# Variants of a minibinder against a Comamonas excinuclease ATPase subunit

The target was an excinuclease ATPase subunit from Comamonas, or possibly one domain of it.

Target sequence: MNALKYACALLLVCGSLGAAHARDTQLLVPLDEVIQMGLADGKLDGSVTFHLSGAAAPAVKEALGDDVSNKKTNGVGKDDLTACRWAALSALIAFQASAKKRGADAVVDMHSVYKGNNVKDPVNFECHAGNIVVGVALKGSYAKTR

Starting binder sequence: MVFTIEELRELMKNIDPEMDEEEFQEIVKFLREQGGLTVETITKYFRKNVEILSEEDFEAMRKELKKLAAQFLKEYNKAHGQ

Computed backbone of the complex, before any changes:
Amino acid sequence: MNALKYACALLLVCGSLGAAHARDTQLLVPLDEVIQMGLADGKLDGSVTFHLSGAAAPAVKEALGDDVSNKKTNGVGKDDLTACRWAALSALIAFQASAKKRGADAVVDMHSVYKGNNVKDPVNFECHAGNIVVGVALKGSYAKTR
Amino acid sequence: MVFTIEELRELMKNIDPEMDEEEFQEIVKFLREQGGLTVETITKYFRKNVEILSEEDFEAMRKELKKLAAQFLKEYNKAHGQ
């Protein structure tokens, strides 16, 4: 008897319990792709730079507080990666606006917050795609570096 | 038809896996204020709380919300012998 037969039977049972085809798809998405998308679209103007925790960042001259941006977008009619990028761009737009109001030129120590846990990755943010809504939650610290 | 609070939570998490308890309680409050759970009331909530790129984008979401609600109701009736 091999494990594949048991795995197939277990998957069928799980499929039978999956009423309404529920899903929670986690994606790890490079933040740089979102930054480049925002700059190309003109939604980001380059006046504020964004730096994930553990990535290279300019020296902080003045700390100007922190923030969490929870952004959600409609995932219907889009692949998950596309929806993730839109949700994250919405978060970066919000960070840019708040940074400008505070006199910050950077958002540093950026990382995902999932179910109250800080998830630090120097390249990626965490995105969660359901059947309809796709969401990101990003924490960051406003800084003056110039 | 009366869903338990936990059945409603399952539906909301199917729609939005990032939903935390605070958001869920906001939805419960909103639905209570709107007179109950319908496709229209849940759609109204998500239109206000989700980034929508166009009217076509919204209509796609609305159709899937309706489809999901119908599937959920079908599974609910099956589980309760209806």

Every structure and effect reported here was computed from a modelled interface, not measured.

## I15V

With I15V, predicted affinity increased, and this mutant became the parent sequence. Binder Ile15, in helix 1, had rested against target Ile132 and shared a backbone hydrogen bond with target Val133. Valine kept both contacts and, in a shifted pose, added a backbone bond to Ile132. The shorter side chain may have eased the fit against the target.

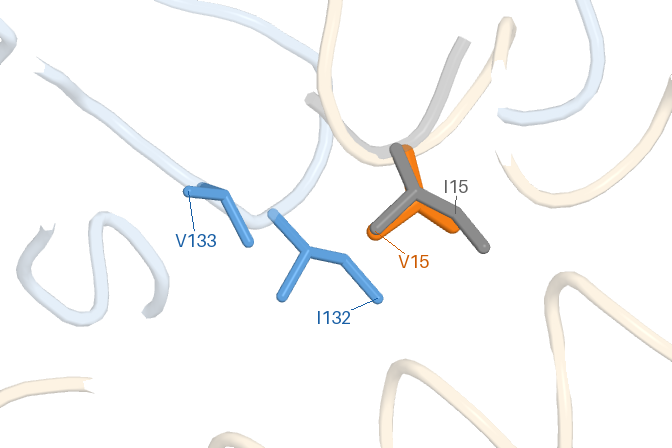
I15V beside target Ile132 and Val133, with the old side chain gray, the new one orange and the target's residues blue. Here and below, any dashes link polar atoms that lie close in one sampled model; only those that persist from model to model count as bonds in the text.

## N14S + V15I

The N14S + V15I mutant scored below the parent sequence. Binder Asn14 had hydrogen-bonded through its side chain to target Ala20 and Asn131, whereas serine bonded to Asn131 only through its backbone. The restored Ile15 made the same contacts as valine. Since isoleucine had already been the weaker option, its return could account for the decline without any cost from serine.

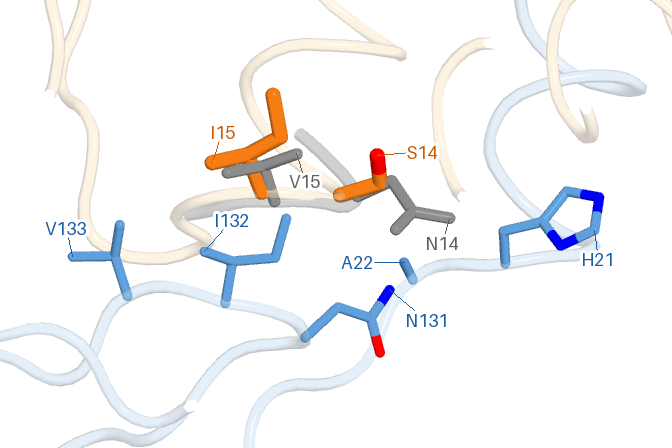
N14S + V15I near target His21, Ala22, Asn131, Ile132 and Val133, with the old binder superimposed on the new pose.

## L53F + D57Q

Predicted affinity was far lower with L53F + D57Q. Binder Asp57, in helix 4, had formed hydrogen bonds with target Asn74 and a salt bridge with target Lys78. The longer, neutral glutamine hardly engaged either. Binder Phe53 stayed against target Trp86 but lacked leucine's contact with Lys78. Loss of the polar network was a plausible cause, although the mutations were not separated.

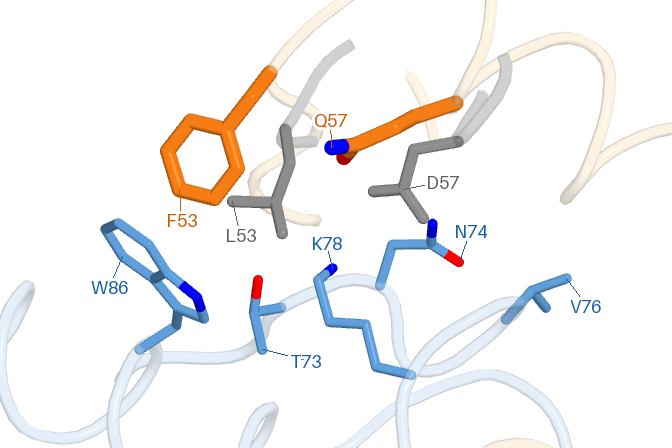
L53F + D57Q with target Asn74, Val76, Lys78 and Trp86.

## N14A

N14A left predicted affinity about unchanged and was not carried forward. Alanine gave up the side-chain hydrogen bonds to target Ala20 and Asn131, but lay against target His21 and Ala22 and bonded to Asn131 through its backbone. The amide of binder Asn14 thus appeared dispensable, perhaps because the main chain could compensate.

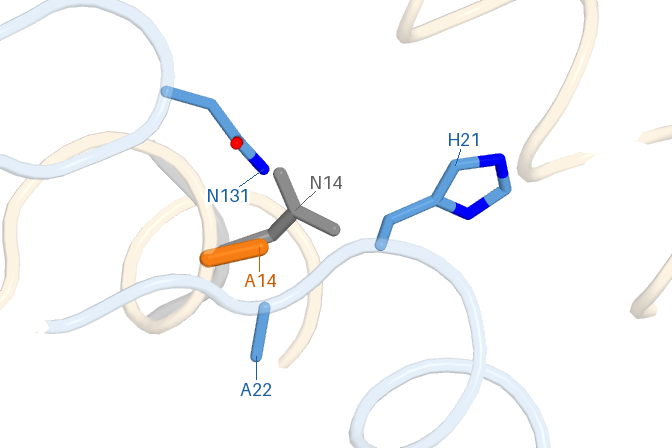
N14A beside target His21, Ala22 and Asn131, with the old binder superimposed on the new pose.

## V15I + V50I + D57E

Together, V15I + V50I + D57E decreased predicted affinity. Binder Glu57 preserved the salt bridge to target Lys78 but lost the hydrogen bonds to target Asn74, suggesting that an extra methylene spoiled their geometry. Binder Ile50 lost contact with target Thr73, while Ile15 kept valine's partners. Each mutation was chemically conservative, and none could be assigned the whole cost.

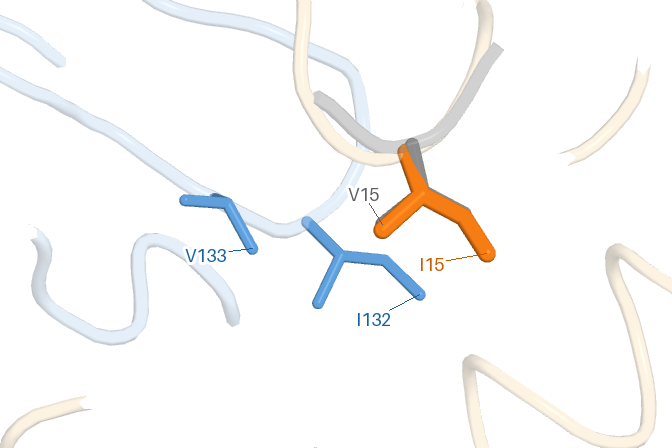
V15I next to target Ile132 and Val133.

## P17Y + F46L + Y76W

The P17Y + F46L + Y76W mutant scored above the parent sequence and replaced it. Binder Pro17, in a loop, had touched target Asp24, Ala129 and Gly130. Tyrosine covered a broader area that took in target Lys72, Tyr114, His128 and the stretch from Val133 to Gly135. Binder Leu46 only grazed target Val133, against which phenylalanine had rested, and binder position 76 made no lasting contact before or after. The aromatic ring at 17 offered the most visible explanation, but all three mutations arrived together.

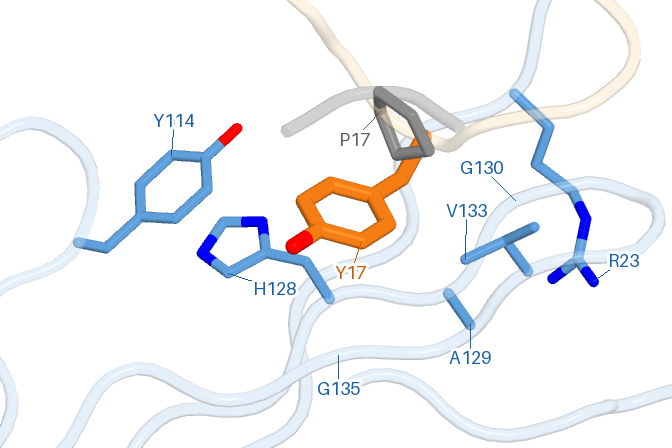
P17Y among target Arg23, Tyr114, His128, Ala129, Gly130, Val133 and Gly135.

## E18V + L46Y

Predicted affinity was lower for E18V + L46Y. Binder Glu18 had sat near the like charge of target Asp24, but had also hydrogen-bonded to target Tyr114 and leaned on target Lys115. Valine removed the charge and scarcely reached any of these residues. Binder Tyr46 regained contact with target Val133. The short side chain at 18 may have surrendered more than the pair gained.

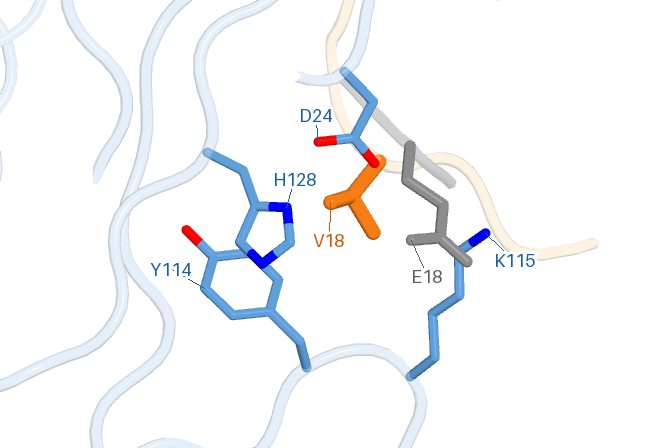
E18V near target Asp24, Tyr114, Lys115 and His128, with the old binder superimposed on the new pose.

## E18D + E23K + D57L

With E18D + E23K + D57L, predicted affinity decreased sharply. The mutant could not be placed reliably on the target, so only the old contacts offered clues. Binder Glu23, in helix 2, had formed salt bridges with target Lys72 and Lys115, which a lysine would be expected to repel. Binder Leu57 could not pair with the charge of target Lys78, and Asp18 had less reach toward target Tyr114.

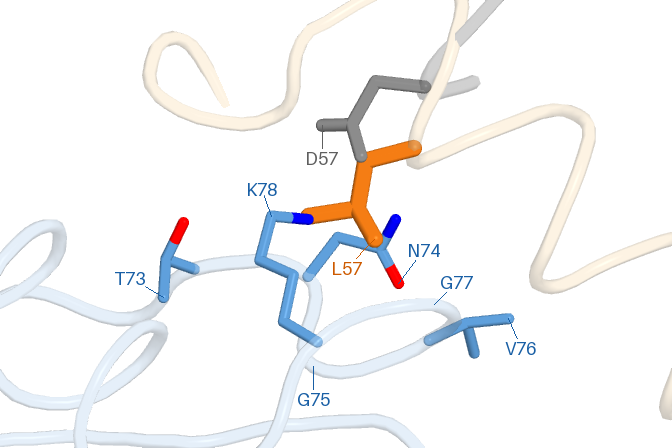
D57L beside the target segment from Thr73 to Lys78, with the mutant superimposed on the parent's pose.

## E10R + K13E + E23D

The E10R + K13E + E23D mutant scored far below the parent sequence, and its binding mode was uncertain. In the parent, binder Glu10 had no consistent partner on the target, and binder Lys13 only brushed target Ala22 and Arg23. Shortening binder Glu23 may have weakened its salt bridges to target Lys72 and Lys115, but the charge reversals in helix 1 could also have contributed.

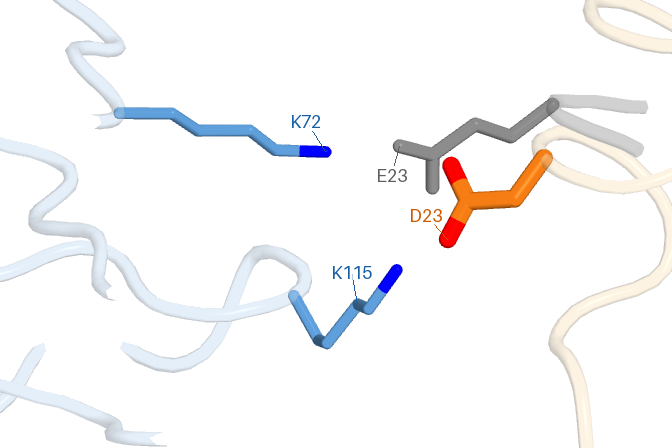
E23D with target Lys72 and Lys115, the mutant overlaid on the parent's pose.

## D57N

D57N alone made predicted affinity far lower. Asparagine, nearly the same shape as aspartate, retained the hydrogen bonds and packing with target Asn74 but lost the salt bridge to target Lys78. Some contacts of binder Tyr17 and Glu18 also changed. The simplest inference was that position 57 needed a negative charge, consistent with the large losses in the mutants carrying glutamine or leucine and the smaller loss in the one carrying glutamate.

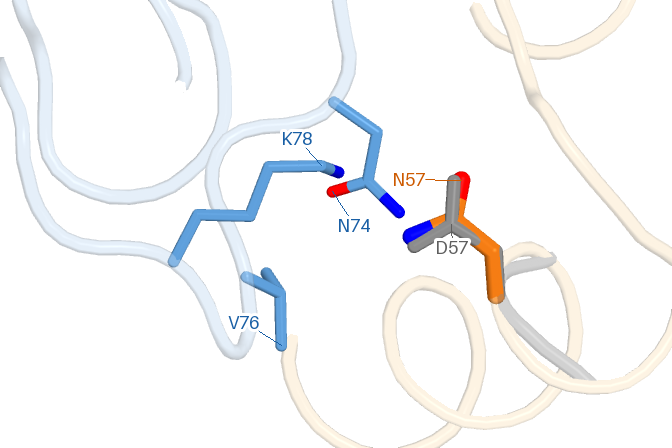
D57N beside target Asn74, Val76 and Lys78, with the old binder superimposed on the new pose.

## E18K + L53F + M61L

Predicted affinity decreased with E18K + L53F + M61L. Binder Lys18 touched target His128 instead of bonding to target Tyr114, and neighbouring Tyr17 lost contact with target Lys72, Tyr114 and Ala129. Binder Phe53 still met target Trp86, and binder Leu61 kept methionine's contacts with target Asn74 and Ile132. The visible losses lay in the loop at 17 and 18, though a poorer fit at the other sites remained possible.

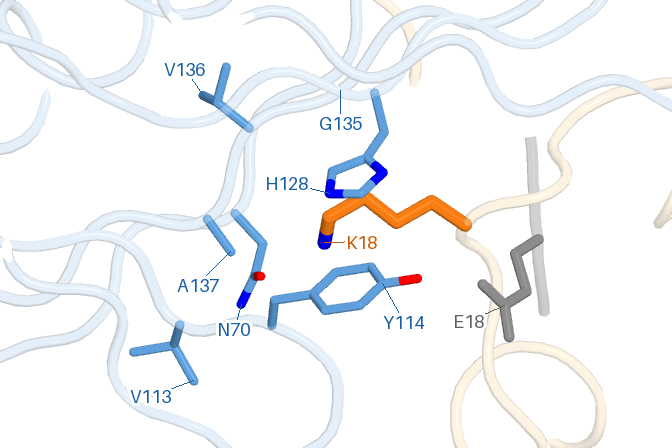
E18K among target Asn70, Tyr114, His128 and Gly135 to Ala137.

## E51K + E64W

E51K + E64W gave a much lower predicted affinity and no dependable model of the complex. Binder Glu51 had paired its backbone with the target strand at Lys72 and Asn74, while binder Glu64, in helix 4, had lain against target Val76 and Ile132. A positive charge beside a lysine-rich strand, a bulky indole at 64, or both may have been unfavorable.

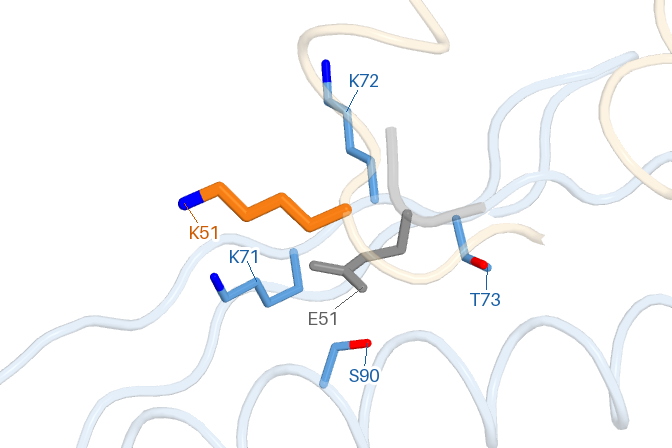
E51K near target Lys71, Lys72, Thr73 and Ser90, with the mutant superimposed on the parent's pose.

## E51T

The E51T mutant scored about level with the parent sequence, which was retained. Threonine preserved the backbone hydrogen bonds to target Lys72, Thr73 and Asn74, and added one from its hydroxyl to the Lys72 backbone. Recognition here seemed to rely chiefly on the main chain, with no need for a negative charge.

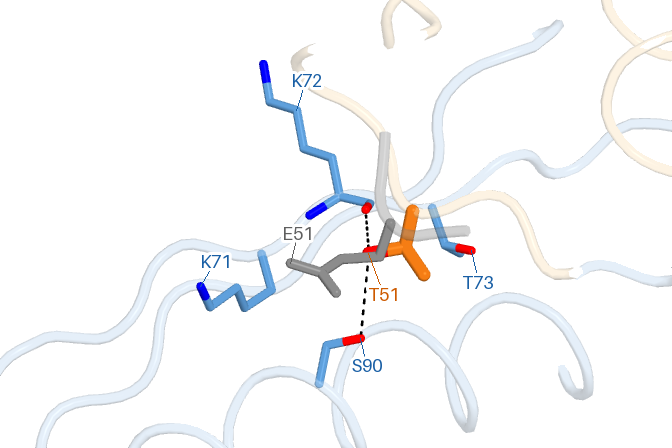
E51T alongside target Lys71, Lys72, Thr73 and Ser90.

## L68Q

L68Q lowered predicted affinity. Binder Leu68, in helix 4, had touched target Asn131, whereas glutamine met target Ile132. Elsewhere, the hydrogen bond from binder Glu18 to target Tyr114 disappeared. A polar amide with no hydrogen bond to the target probably suited the surface near Ile132 less well than leucine did.

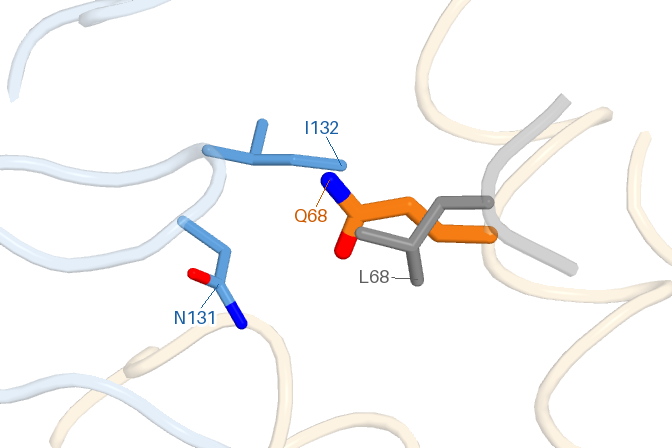
L68Q beside target Asn131 and Ile132.

## Y17P + E18M

Predicted affinity was higher with Y17P + E18M, and both mutations entered the parent sequence. Binder Met18 lay against target Lys72, Tyr114 and the strand from Gly135 to Ala137, and the like-charge approach to target Asp24 was gone. The restored binder Pro17 touched target Asp24 and His128 to Gly130, while its backbone hydrogen-bonded to target Tyr114 and Lys115.

Methionine thus took over part of the surface that tyrosine had covered. Its long, flexible, nonpolar chain may have reached where valine could not, although its effect was not separated from that of proline.

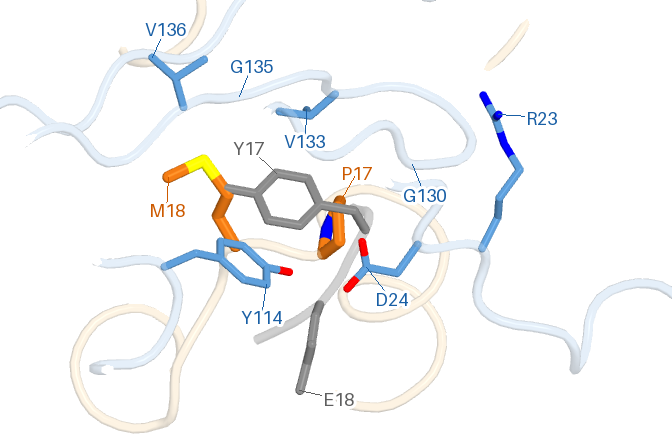
Y17P + E18M among target Arg23, Asp24, Tyr114, Gly130, Val133, Gly135 and Val136.

## M61R + E64D

The M61R + E64D mutant scored far below the parent sequence and had no trustworthy placement on the target. Binder Met61 had contacted target Asn74 and Ile132, and binder Glu64 had contacted target Val76 and Ile132. Arginine presumably brought a charge onto this largely nonpolar patch, while aspartate offered less hydrocarbon to cover it.

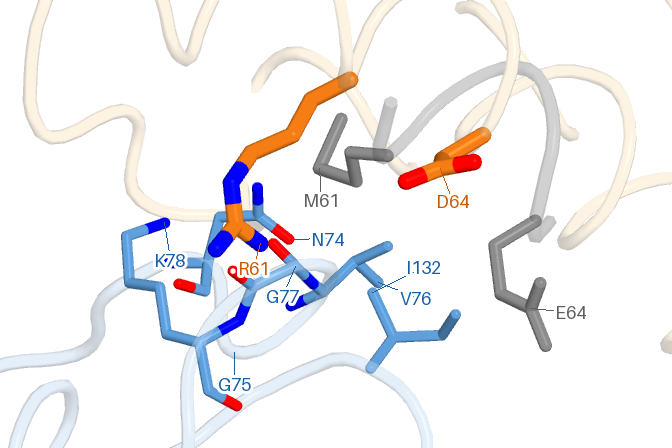
M61R + E64D near target Asn74, Val76, Lys78 and Ile132, with the mutant overlaid on the parent's pose.

## M61R

By itself, M61R also decreased predicted affinity greatly. Arginine made no persistent contact with the target, and the binder shifted. Binder Glu51 lost its backbone pairing with target Asn74, and new contacts with target Lys71, Leu89 and Ser90 did not compensate. Arginine was therefore sufficient for a large loss, probably because it could not replace methionine against target Ile132.

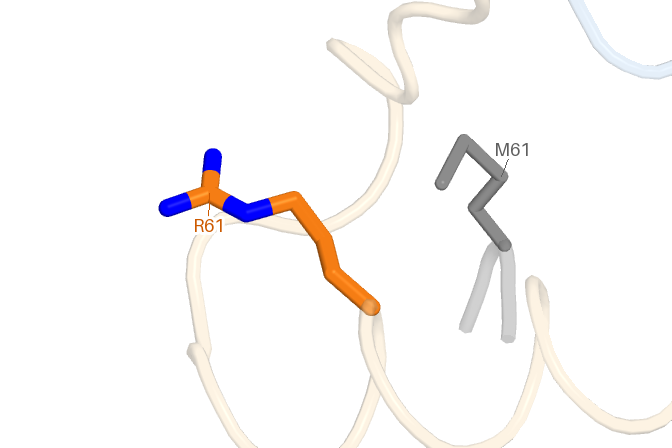
M61R, with the old binder superimposed on the new pose and no target residue near enough to be drawn.

## E64L + Q71F + F72M

For E64L + Q71F + F72M, all in helix 4, predicted affinity was lower. The pose shifted, and binder Leu64 kept contact with target Val76 but not target Ile132. Binder Phe71 gained a contact with target Leu17, while binder position 72 still had no regular partner. Added hydrophobicity brought no net benefit, possibly because coverage of Ile132 was reduced.

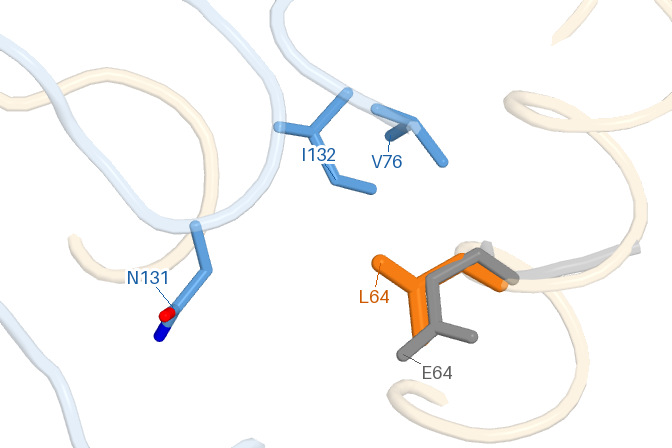
E64L beside target Val76, Asn131 and Ile132, with the old binder superimposed on the new pose.

## P17H + E23Y

Predicted affinity was essentially unchanged by P17H + E23Y, and the parent sequence stood. Binder His17 kept most of proline's contacts and added hydrogen bonds to the backbone of target His128 and Val133. Binder Tyr23 lost the salt bridge to target Lys72, which gained a hydrogen bond with binder Tyr45. Gains and losses may have cancelled, or both may have been small.

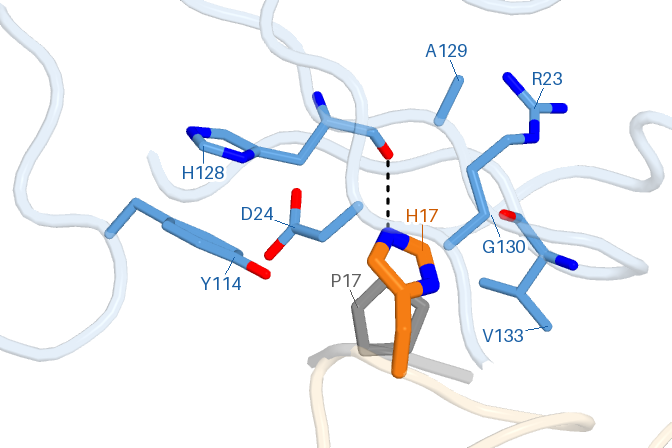
P17H among target Asp24, Tyr114, His128, Ala129, Gly130 and Val133.

## The final sequence and what the predictions favored

The best design carried I15V + E18M + F46L + Y76W, with proline again at position 17, and its predicted affinity was far higher than that of the start.

Final binder sequence: MVFTIEELRELMKNVDPMMDEEEFQEIVKFLREQGGLTVETITKYLRKNVEILSEEDFEAMRKELKKLAAQFLKEWNKAHGQ

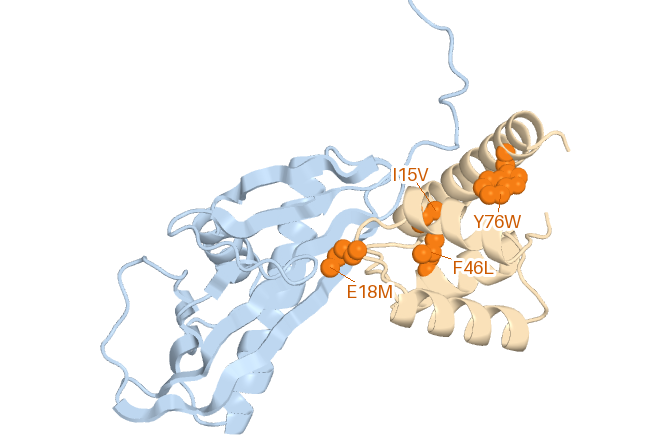
The final complex, with the target pale blue, the binder pale orange and the side chains that differ from the start as orange spheres.

The predictions favored a binder that paired its backbone with two target segments: binder residues 14 and 15 with target Asn131 to Val133, and binder residue 51 with target Lys72 to Asn74. Alanine was tolerated at 14 and threonine at 51, while valine was preferred to isoleucine at 15.

Among side chains, the clearest preferences were for binder Asp57, which combined hydrogen bonds to target Asn74 with a salt bridge to target Lys78, and for methionine over arginine at 61, against target Ile132. Nearby, leucine was favored over glutamine at 68. In the binder loop, Pro17 with a long, nonpolar Met18 did well, covering target Tyr114 and Gly135 to Ala137. Binder Asp16 and Glu23 paired with target Lys72, although Glu23 could be given up in one combination. Binder Leu53 met target Trp86 and binder Glu64 met target Val76 and Ile132, but neither was varied alone.

The changes to avoid were neutralizing position 57 and placing arginine at 61. Less certainly, since the evidence came from combined mutations, the predictions also disfavored lengthening the acid at 57 and introducing lysines opposite the target's own.